# Fitting a minibinder to a bacterial cupin

The target, a bacterial cupin domain-containing protein, poses a mixed chemical problem. Its site combines aromatic and aliphatic side chains on strands with loops that offer backbone polar groups and scattered charges. A binder must cover the greasy surface while leaving the polar groups with partners.

Target sequence: MKIQRVITAEGKTGVATKVDTIDTATVDFLTNIWGFDKVPDLPRTPEQVLGEYKPLGMFGPLGGIRVDLFTLAPETPDGPAPLERAASVDMGTPGMVPGREGDGMHRTDSIDLAIVMDGEVNAGYPGEDGQVHELTLRTGDLIVNNGTFHSWHNRSTSPSTILFVVLAAERKAA

Starting binder, a 71-residue minibinder with three helices: GVPVDYKLLEEVLLDVLEENGGFSAITAQEVADKVVARVVKRTSEEVGEEMDDDYKREARQRLSRVMIRFF

The two are predicted to dock like this:
Amino acid sequence: MKIQRVITAEGKTGVATKVDTIDTATVDFLTNIWGFDKVPDLPRTPEQVLGEYKPLGMFGPLGGIRVDLFTLAPETPDGPAPLERAASVDMGTPGMVPGREGDGMHRTDSIDLAIVMDGEVNAGYPGEDGQVHELTLRTGDLIVNNGTFHSWHNRSTSPSTILFVVLAAERKAA
Amino acid sequence: GVPVDYKLLEEVLLDVLEENGGFSAITAQEVADKVVARVVKRTSEEVGEEMDDDYKREARQRLSRVMIRFF
């Protein structure tokens, strides 16, 4: 799909813009499309924001934001790889708690908005009844993950595209 | 054809992240490129032949299923 990206700035005599197109068919499956490490002061001038955007990492520090496009391929019968070593590696993911082998449930110290831009995705969570529940989210649907355990699947037959807005958050002790 | 090994993808992904300071210090595009290139090279050396574009495409598709687990 093609996503028009419009960036605005305070020009000398009015609003200046940059307009480009992100074609999900030509970018990699995971693409950072906007972000900053700290909410900047206003105004934003054309010289500050209308140049070539240089992609950032997928996660940022407190006070920052990441806007990422993720194209998730359909599931295969053999499933995803186990993440056995993930707990021993600093991956730069805020407060990452990886799931056990085969269940895919994980959490991060972030507030995430996930918007289905194309296709559908299956969002799992461990319910209060002790069972795993799963929602089918379709194009235009939104889930807000408030740092809770969840999983992602694509049980359809076509790729799905998700827009993530990731806000790093502090986790307080229980 | 030669299947893309999920265990190899995971091992290489975690190595690349550790070497480069994790997801906050390296772009997602750069991670994917490094992981796929290294997986292709290792598999090519193991089986004694060059990996084709279908293998590379499948490696990226499988990598998407691994990497979504960090979101």

All structures and outcomes here are computed rather than measured, and real binding may differ. Each variant is built on and compared with the incumbent, the best design so far. Substitutions always refer to the binder.

## 1. L14F

Leu14, in the binder's first helix, lies against the target's Arg85, Ala86 and Met91. With phenylalanine there, the modelled interaction is about as strong as before. The ring keeps Arg85 and Met91 but loses Ala86, so its extra bulk seems to add nothing useful. The starting design remains the incumbent.

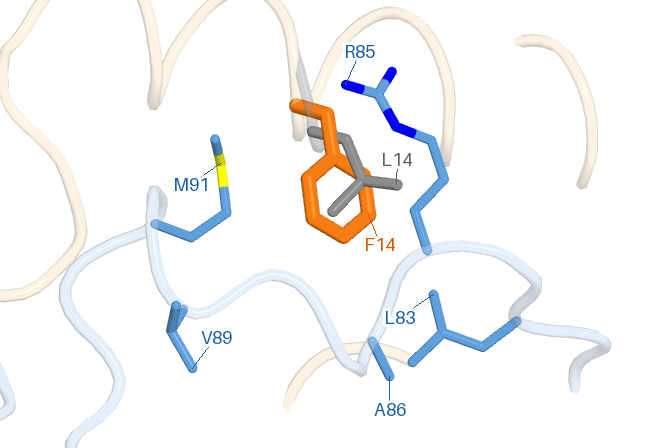
L14F near Arg85, Ala86 and Met91, with the old side chain gray, the new one orange and target residues blue. Dashes in these pictures mark polar contacts in a single prediction; the discussion ignores those that don't recur across predictions.

## 2. E11L and L63F

Binder Glu11 only grazes the target's Arg85, while Leu63, in the third helix, rests on target Phe29. Predicted binding hardly changes, and neither substitution is kept. Leu11 finds no lasting partner, and Phe63 still meets Phe29. Elsewhere, salt bridges to Arg85 disappear while other contacts form, possibly offsetting the loss.

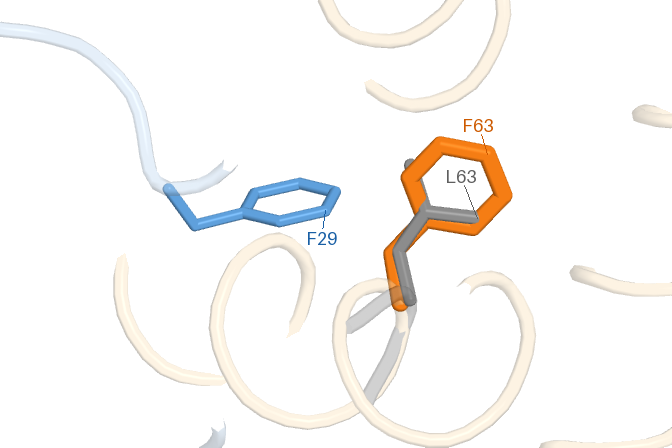
L63F beside the target's Phe29.

## 3. A28I and L63V

Ala28, in the binder's second helix, touches target Leu30 and Met58; Leu63 touches target Phe29. This variant is predicted to bind far worse and is discarded. Both new residues keep those partners, though contacts along the first helix shift. Branching close to the backbone suits helices poorly and may contribute, but the contacts do not single out either substitution.

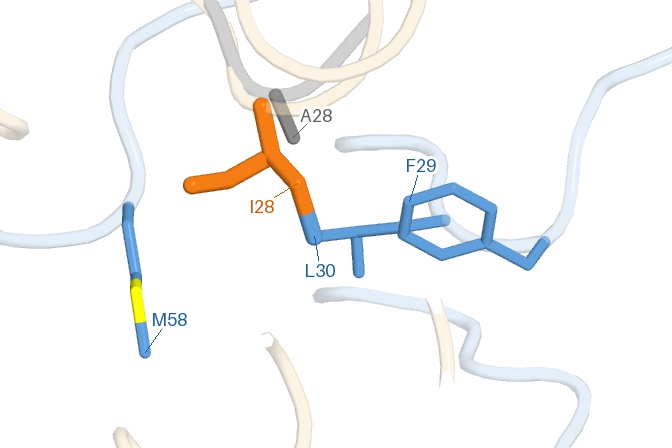
A28I with target Phe29, Leu30 and Met58.

## 4. F23L and Q29K

Phe23, in a binder loop, lies on target Met58 and Phe59 and forms backbone-to-backbone hydrogen bonds with Met58 and Met91. Binder Gln29 brushes target Asp28 and Leu30. The modelled interaction holds level, so the incumbent stays. Leu23 reproduces the ring's contacts and Lys29 remains peripheral, suggesting that an aliphatic side chain can serve at position 23 in this setting.

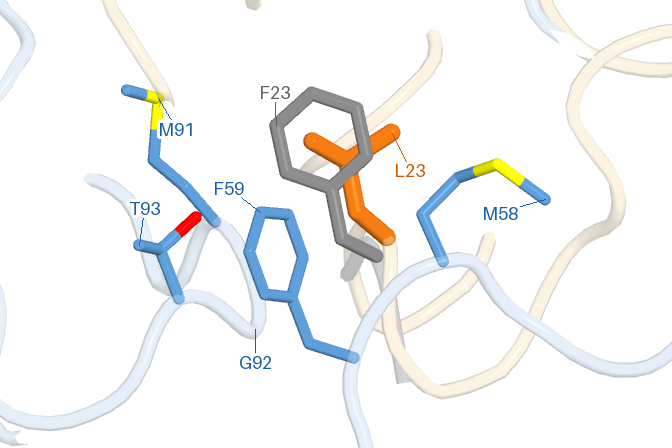
F23L among target Met58, Phe59 and Met91.

## 5. F71Y

The binder's terminal Phe71 sits among target Leu30, Met58, Phe70 and Phe164, its backbone hydrogen-bonded to His150 and Trp152. With tyrosine, the modelled interaction gets stronger, and this variant becomes the incumbent.

Tyr71 preserves those contacts, reaches target Val166 and hydrogen-bonds to target Asp68. The added hydroxyl probably explains the gain: it gives a partner to a carboxylate among hydrophobic residues without sacrificing the ring.

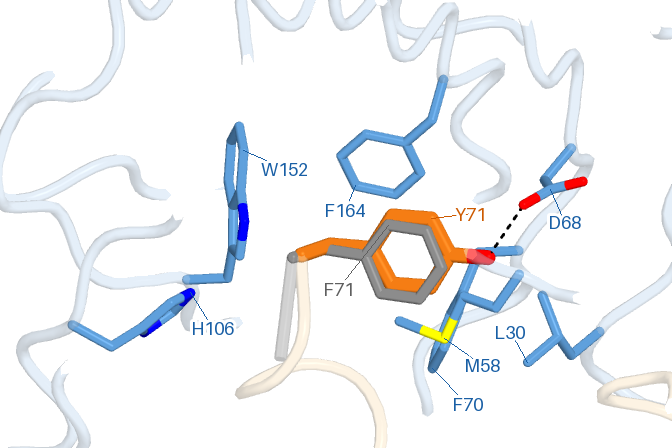
F71Y with target Leu30, Met58, Asp68, Phe70, Trp152 and Phe164.

## 6. Y6M and E10R

In the binder's first helix, Tyr6 covers the target loop from Asp78 to Pro80, and Glu10 touches target Leu83. Predicted binding becomes far worse, and the pair is dropped. Neither new residue holds a lasting contact, and binder Arg65 loses its hydrogen bond to target Pro74. The helix appears to lose its grip on the loop, though either substitution could be responsible.

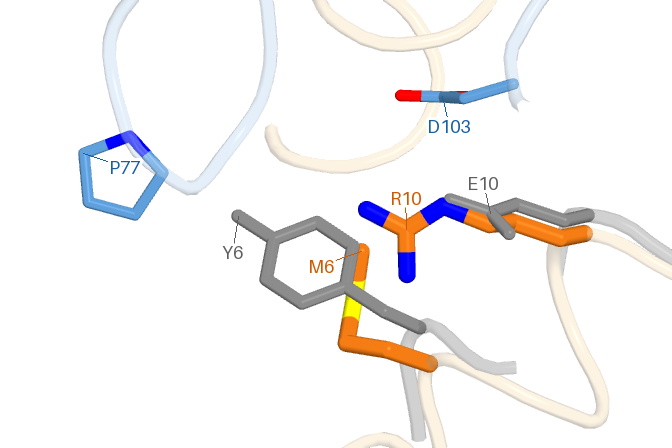
Y6M and E10R near target Pro77 and Asp103, with the old binder overlaid on the new pose.

## 7. E10Q

Binder Glu10, resting against target Leu83, is exchanged for its neutral amide counterpart. The variant is predicted to bind about as well as the incumbent, which stays. Gln10 keeps Leu83, touches target Ala81 and hydrogen-bonds to its backbone. The new bond may do little more than replace one to water.

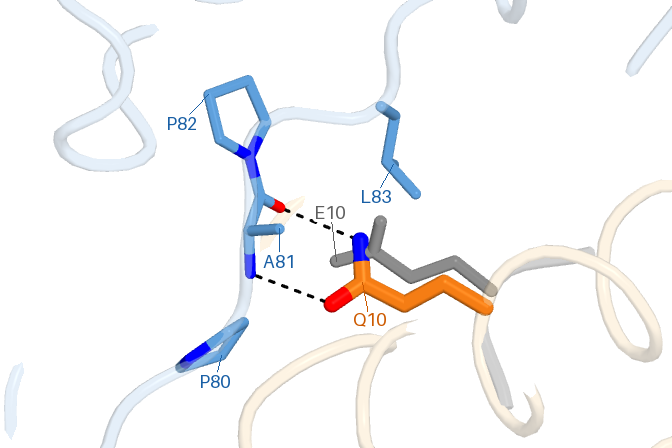
E10Q beside the target loop from Pro80 to Leu83.

## 8. E10Q and R65Q

The same substitution of Glu10, next to target Leu83, now accompanies one in the third helix, where Arg65 touches target Pro80 and hydrogen-bonds to the backbone of Pro74. This combination is predicted to bind better, and both glutamines enter the incumbent.

Gln10 bonds to the target backbone at Ala81 and Pro82. Gln65 does so at Ala73 and Pro74 and lies against Glu75. A compact amide, able to donate and accept hydrogen bonds, plausibly fits this loop better than arginine. Since E10Q alone made little difference, R65Q appears to tip the balance, although it may need Gln10 to do so.

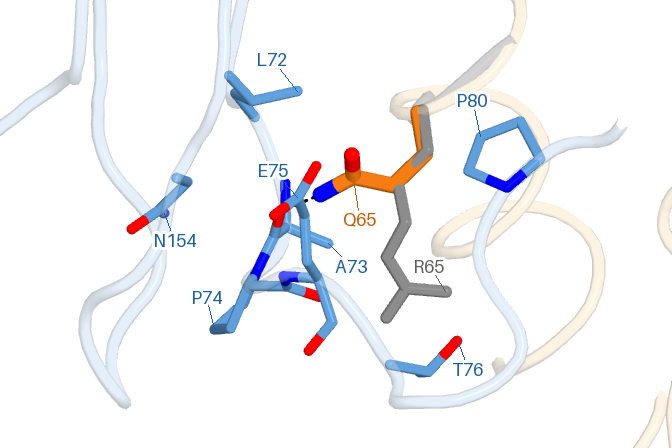
R65Q with target Ala73, Pro74, Glu75 and Pro80.

## 9. D15N

Asp15, in the binder's first helix, forms a salt bridge with target Arg85. With asparagine the modelled interaction gets weaker, so aspartate stays. Asn15 still hydrogen-bonds to Arg85, and because the two side chains are similar in shape, the missing charge is the likely cost. Variant 2 lost this bridge without penalty, however, so its value may depend on context.

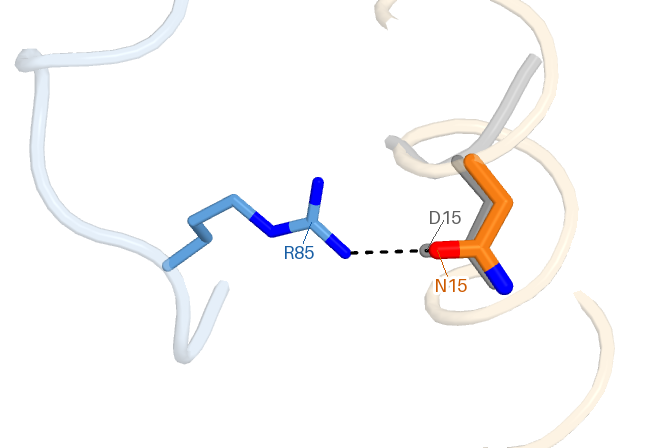
D15N opposite the target's Arg85.

## 10. V35T and Y71F

Val35, in the binder's second helix, has no lasting target contact; Tyr71 occupies the hydrophobic pocket and bonds to target Asp68. The variant is predicted to bind worse and is set aside. Thr35 also stays clear of the target, while Phe71 retains much of the packing but loses the Asp68 hydrogen bond. Together with variant 5, this points to the hydroxyl, though Thr35 may contribute.

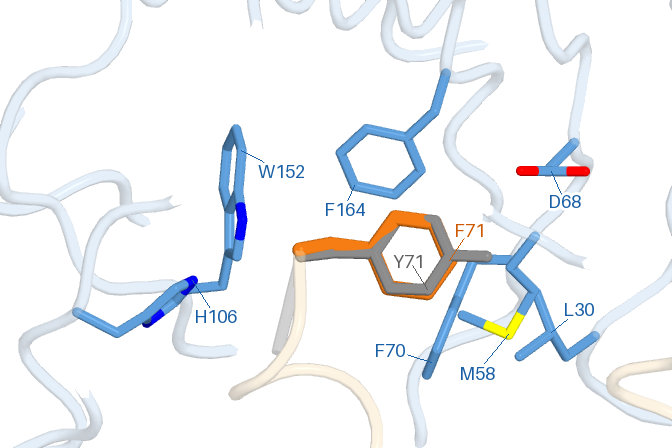
Y71F with target Leu30, Asp68, Phe70, His106 and Phe164.

## 11. E18T

Binder Glu18 also forms a salt bridge with target Arg85. Threonine leaves predicted binding essentially unchanged and is not adopted. Thr18 gives up the bridge and only skims target Val89. Binder Asp15 still pairs with Arg85, which may make another acid dispensable.

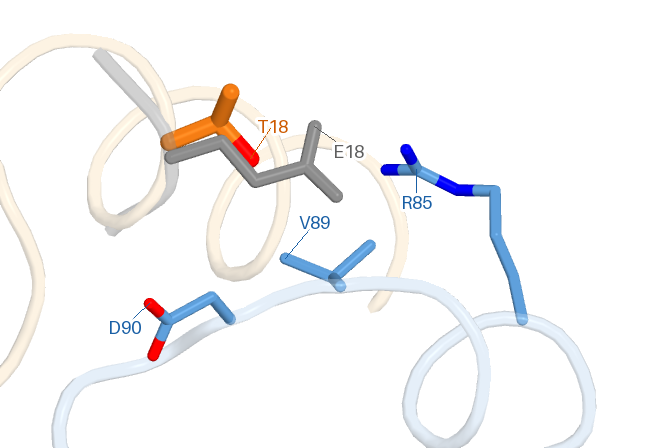
E18T near target Arg85, Val89 and Asp90.

## 12. F23M and L63A

Binder Phe23 lies against target Met58, Phe59 and Met91, and Leu63 against target Phe29. The modelled interaction weakens, leaving the incumbent in place. Both replacements keep their partners, although binder Ser24 loses a hydrogen bond to target Gly92. That bond also vanished harmlessly in variant 11. Thinner hydrophobic coverage is a plausible cause, but the contacts do not establish it.

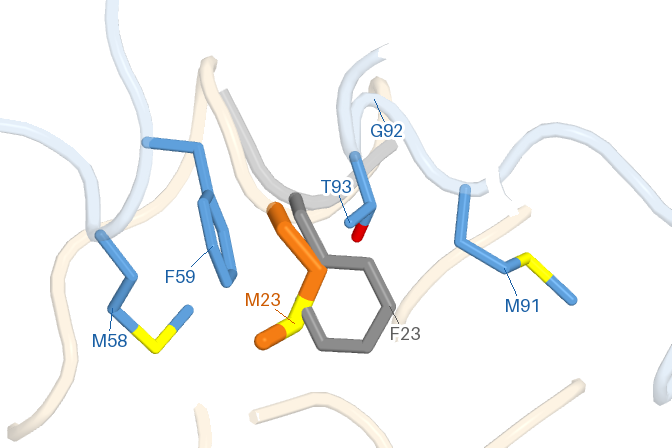
F23M with target Met58, Phe59, Met91 and Gly92.

## 13. S64N and Y71D

Ser64, in the binder's third helix, touches target Phe29 and Phe70 and bonds to the backbone of Ala73. Tyr71 fills the pocket around target Asp68. Far worse binding is predicted, and neither substitution is retained.

Asn64 touches Phe29 and bonds to its backbone, leaving Phe70 and Ala73. Asp71 keeps only a hydrogen bond to target His106. A short acid is probably a poor match for a greasy pocket that already holds a carboxylate, although Asn64 may share the blame.

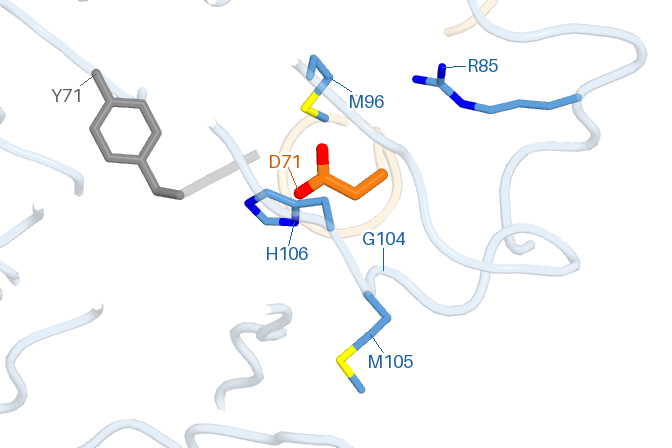
Y71D near target Arg85, Met96 and His106, with the old binder overlaid on the new pose.

## 14. A28E and R60F

Binder Ala28 touches target Leu30 and Met58, while Arg60, in the third helix, forms a salt bridge with target Asp28. The modelled interaction neither gains nor loses appreciably, and the incumbent stands. Glu28 adds a hydrogen bond to the Met58 backbone but approaches the like-charged target Asp68. Phe60 trades the bridge for packing against target Asp28 and Phe29. These gains and costs may cancel.

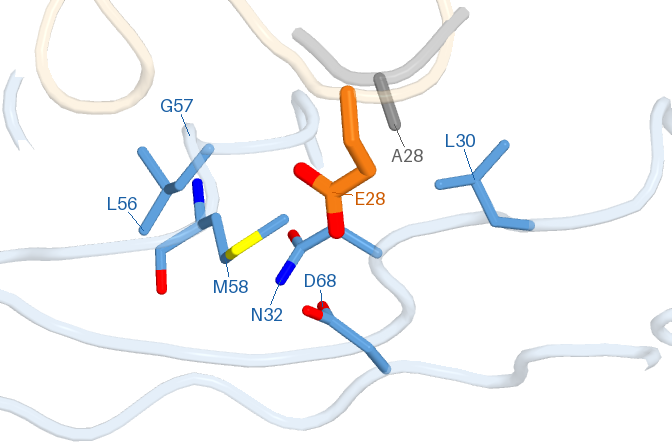
A28E with target Leu30, Met58 and Asp68.

## 15. F23L and A28E

Both binder positions border target Met58: Phe23 bonds to its backbone and touches Phe59 and Met91, while Ala28 also meets Leu30. Predicted binding is worse, so the pair is rejected. Leu23 loses Phe59 and the Met58 backbone bond, and Glu28 bonds to that backbone while again nearing target Asp68. Each substitution was tolerated in other company, so together they may disturb their shared site.

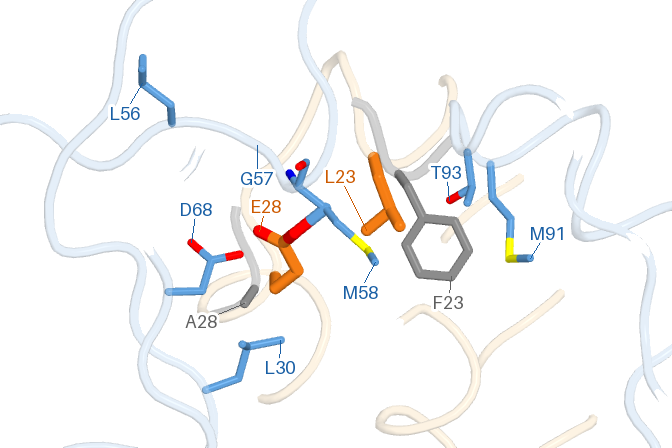
F23L and A28E around target Leu30, Met58, Asp68 and Met91.

## 16. Q29E

In the incumbent, binder Gln29 touches and hydrogen-bonds to target Asp28. Glutamate leaves the modelled interaction much as it was and is not carried forward. The bond gives way to neighbouring like charges, yet binder Asp33 no longer sits close to Asp28, so one repulsion may simply replace another.

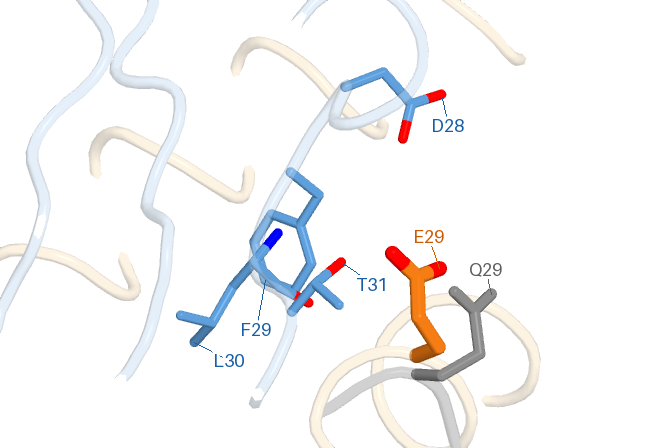
Q29E beside target Asp28, Phe29 and Leu30.

## 17. E18I and R60E

Binder Glu18 and Arg60 form salt bridges with target Arg85 and Asp28, respectively. This variant is predicted to bind far worse and is discarded. Its placement on the target is too uncertain for contacts to be read. Each bridge was expendable in variant 11 or 14, so losing both, or setting an acid opposite Asp28, may be responsible.

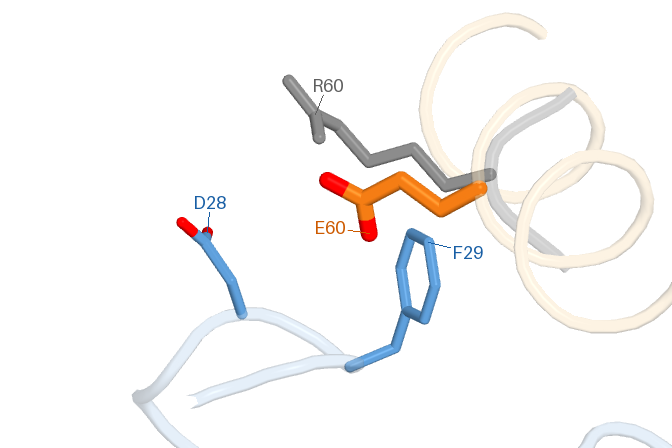
R60E with target Asp28 and Phe29.

## What the predictions favor

The best design is variant 8, carrying E10Q, R65Q and F71Y. It is predicted to bind far better than the starting design, with a confidently modelled interface.

Final sequence: GVPVDYKLLQEVLLDVLEENGGFSAITAQEVADKVVARVVKRTSEEVGEEMDDDYKREARQRLSQVMIRFY

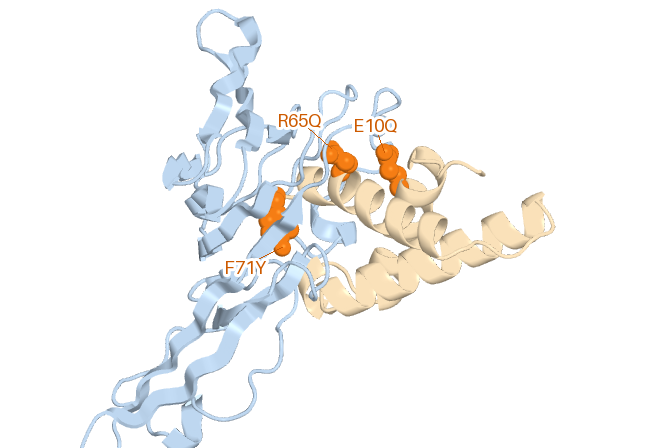
The final complex, with the target pale blue, the binder pale orange and the substituted side chains as orange spheres.

In these models, the binder's C-terminal end supplies the hydrophobic core of the interface through Met67, Ile68, Phe70 and Tyr71. Only the last was varied, and there the predictions favor tyrosine, whose ring fills the pocket while its hydroxyl meets target Asp68. Along the target loop from Ala73 to Leu83, they favor glutamines at binder positions 10 and 65 together, with Tyr6 and the small Ser64 retained. An acid at position 15 is preferred opposite target Arg85, whereas positions 18 and 29 are more forgiving.

Around the target's Met58 and Phe29, the safest predicted choices are phenylalanine at binder position 23, alanine at 28 and a sizeable hydrophobic residue at 63. The predictions argue against removing the hydroxyl at 71 or the charge at 15. They also warn against aspartate at 71, glutamate at 60, isoleucine at 28, a smaller residue at 63, and methionine at 6 with arginine at 10, though each of these warnings rests on paired substitutions.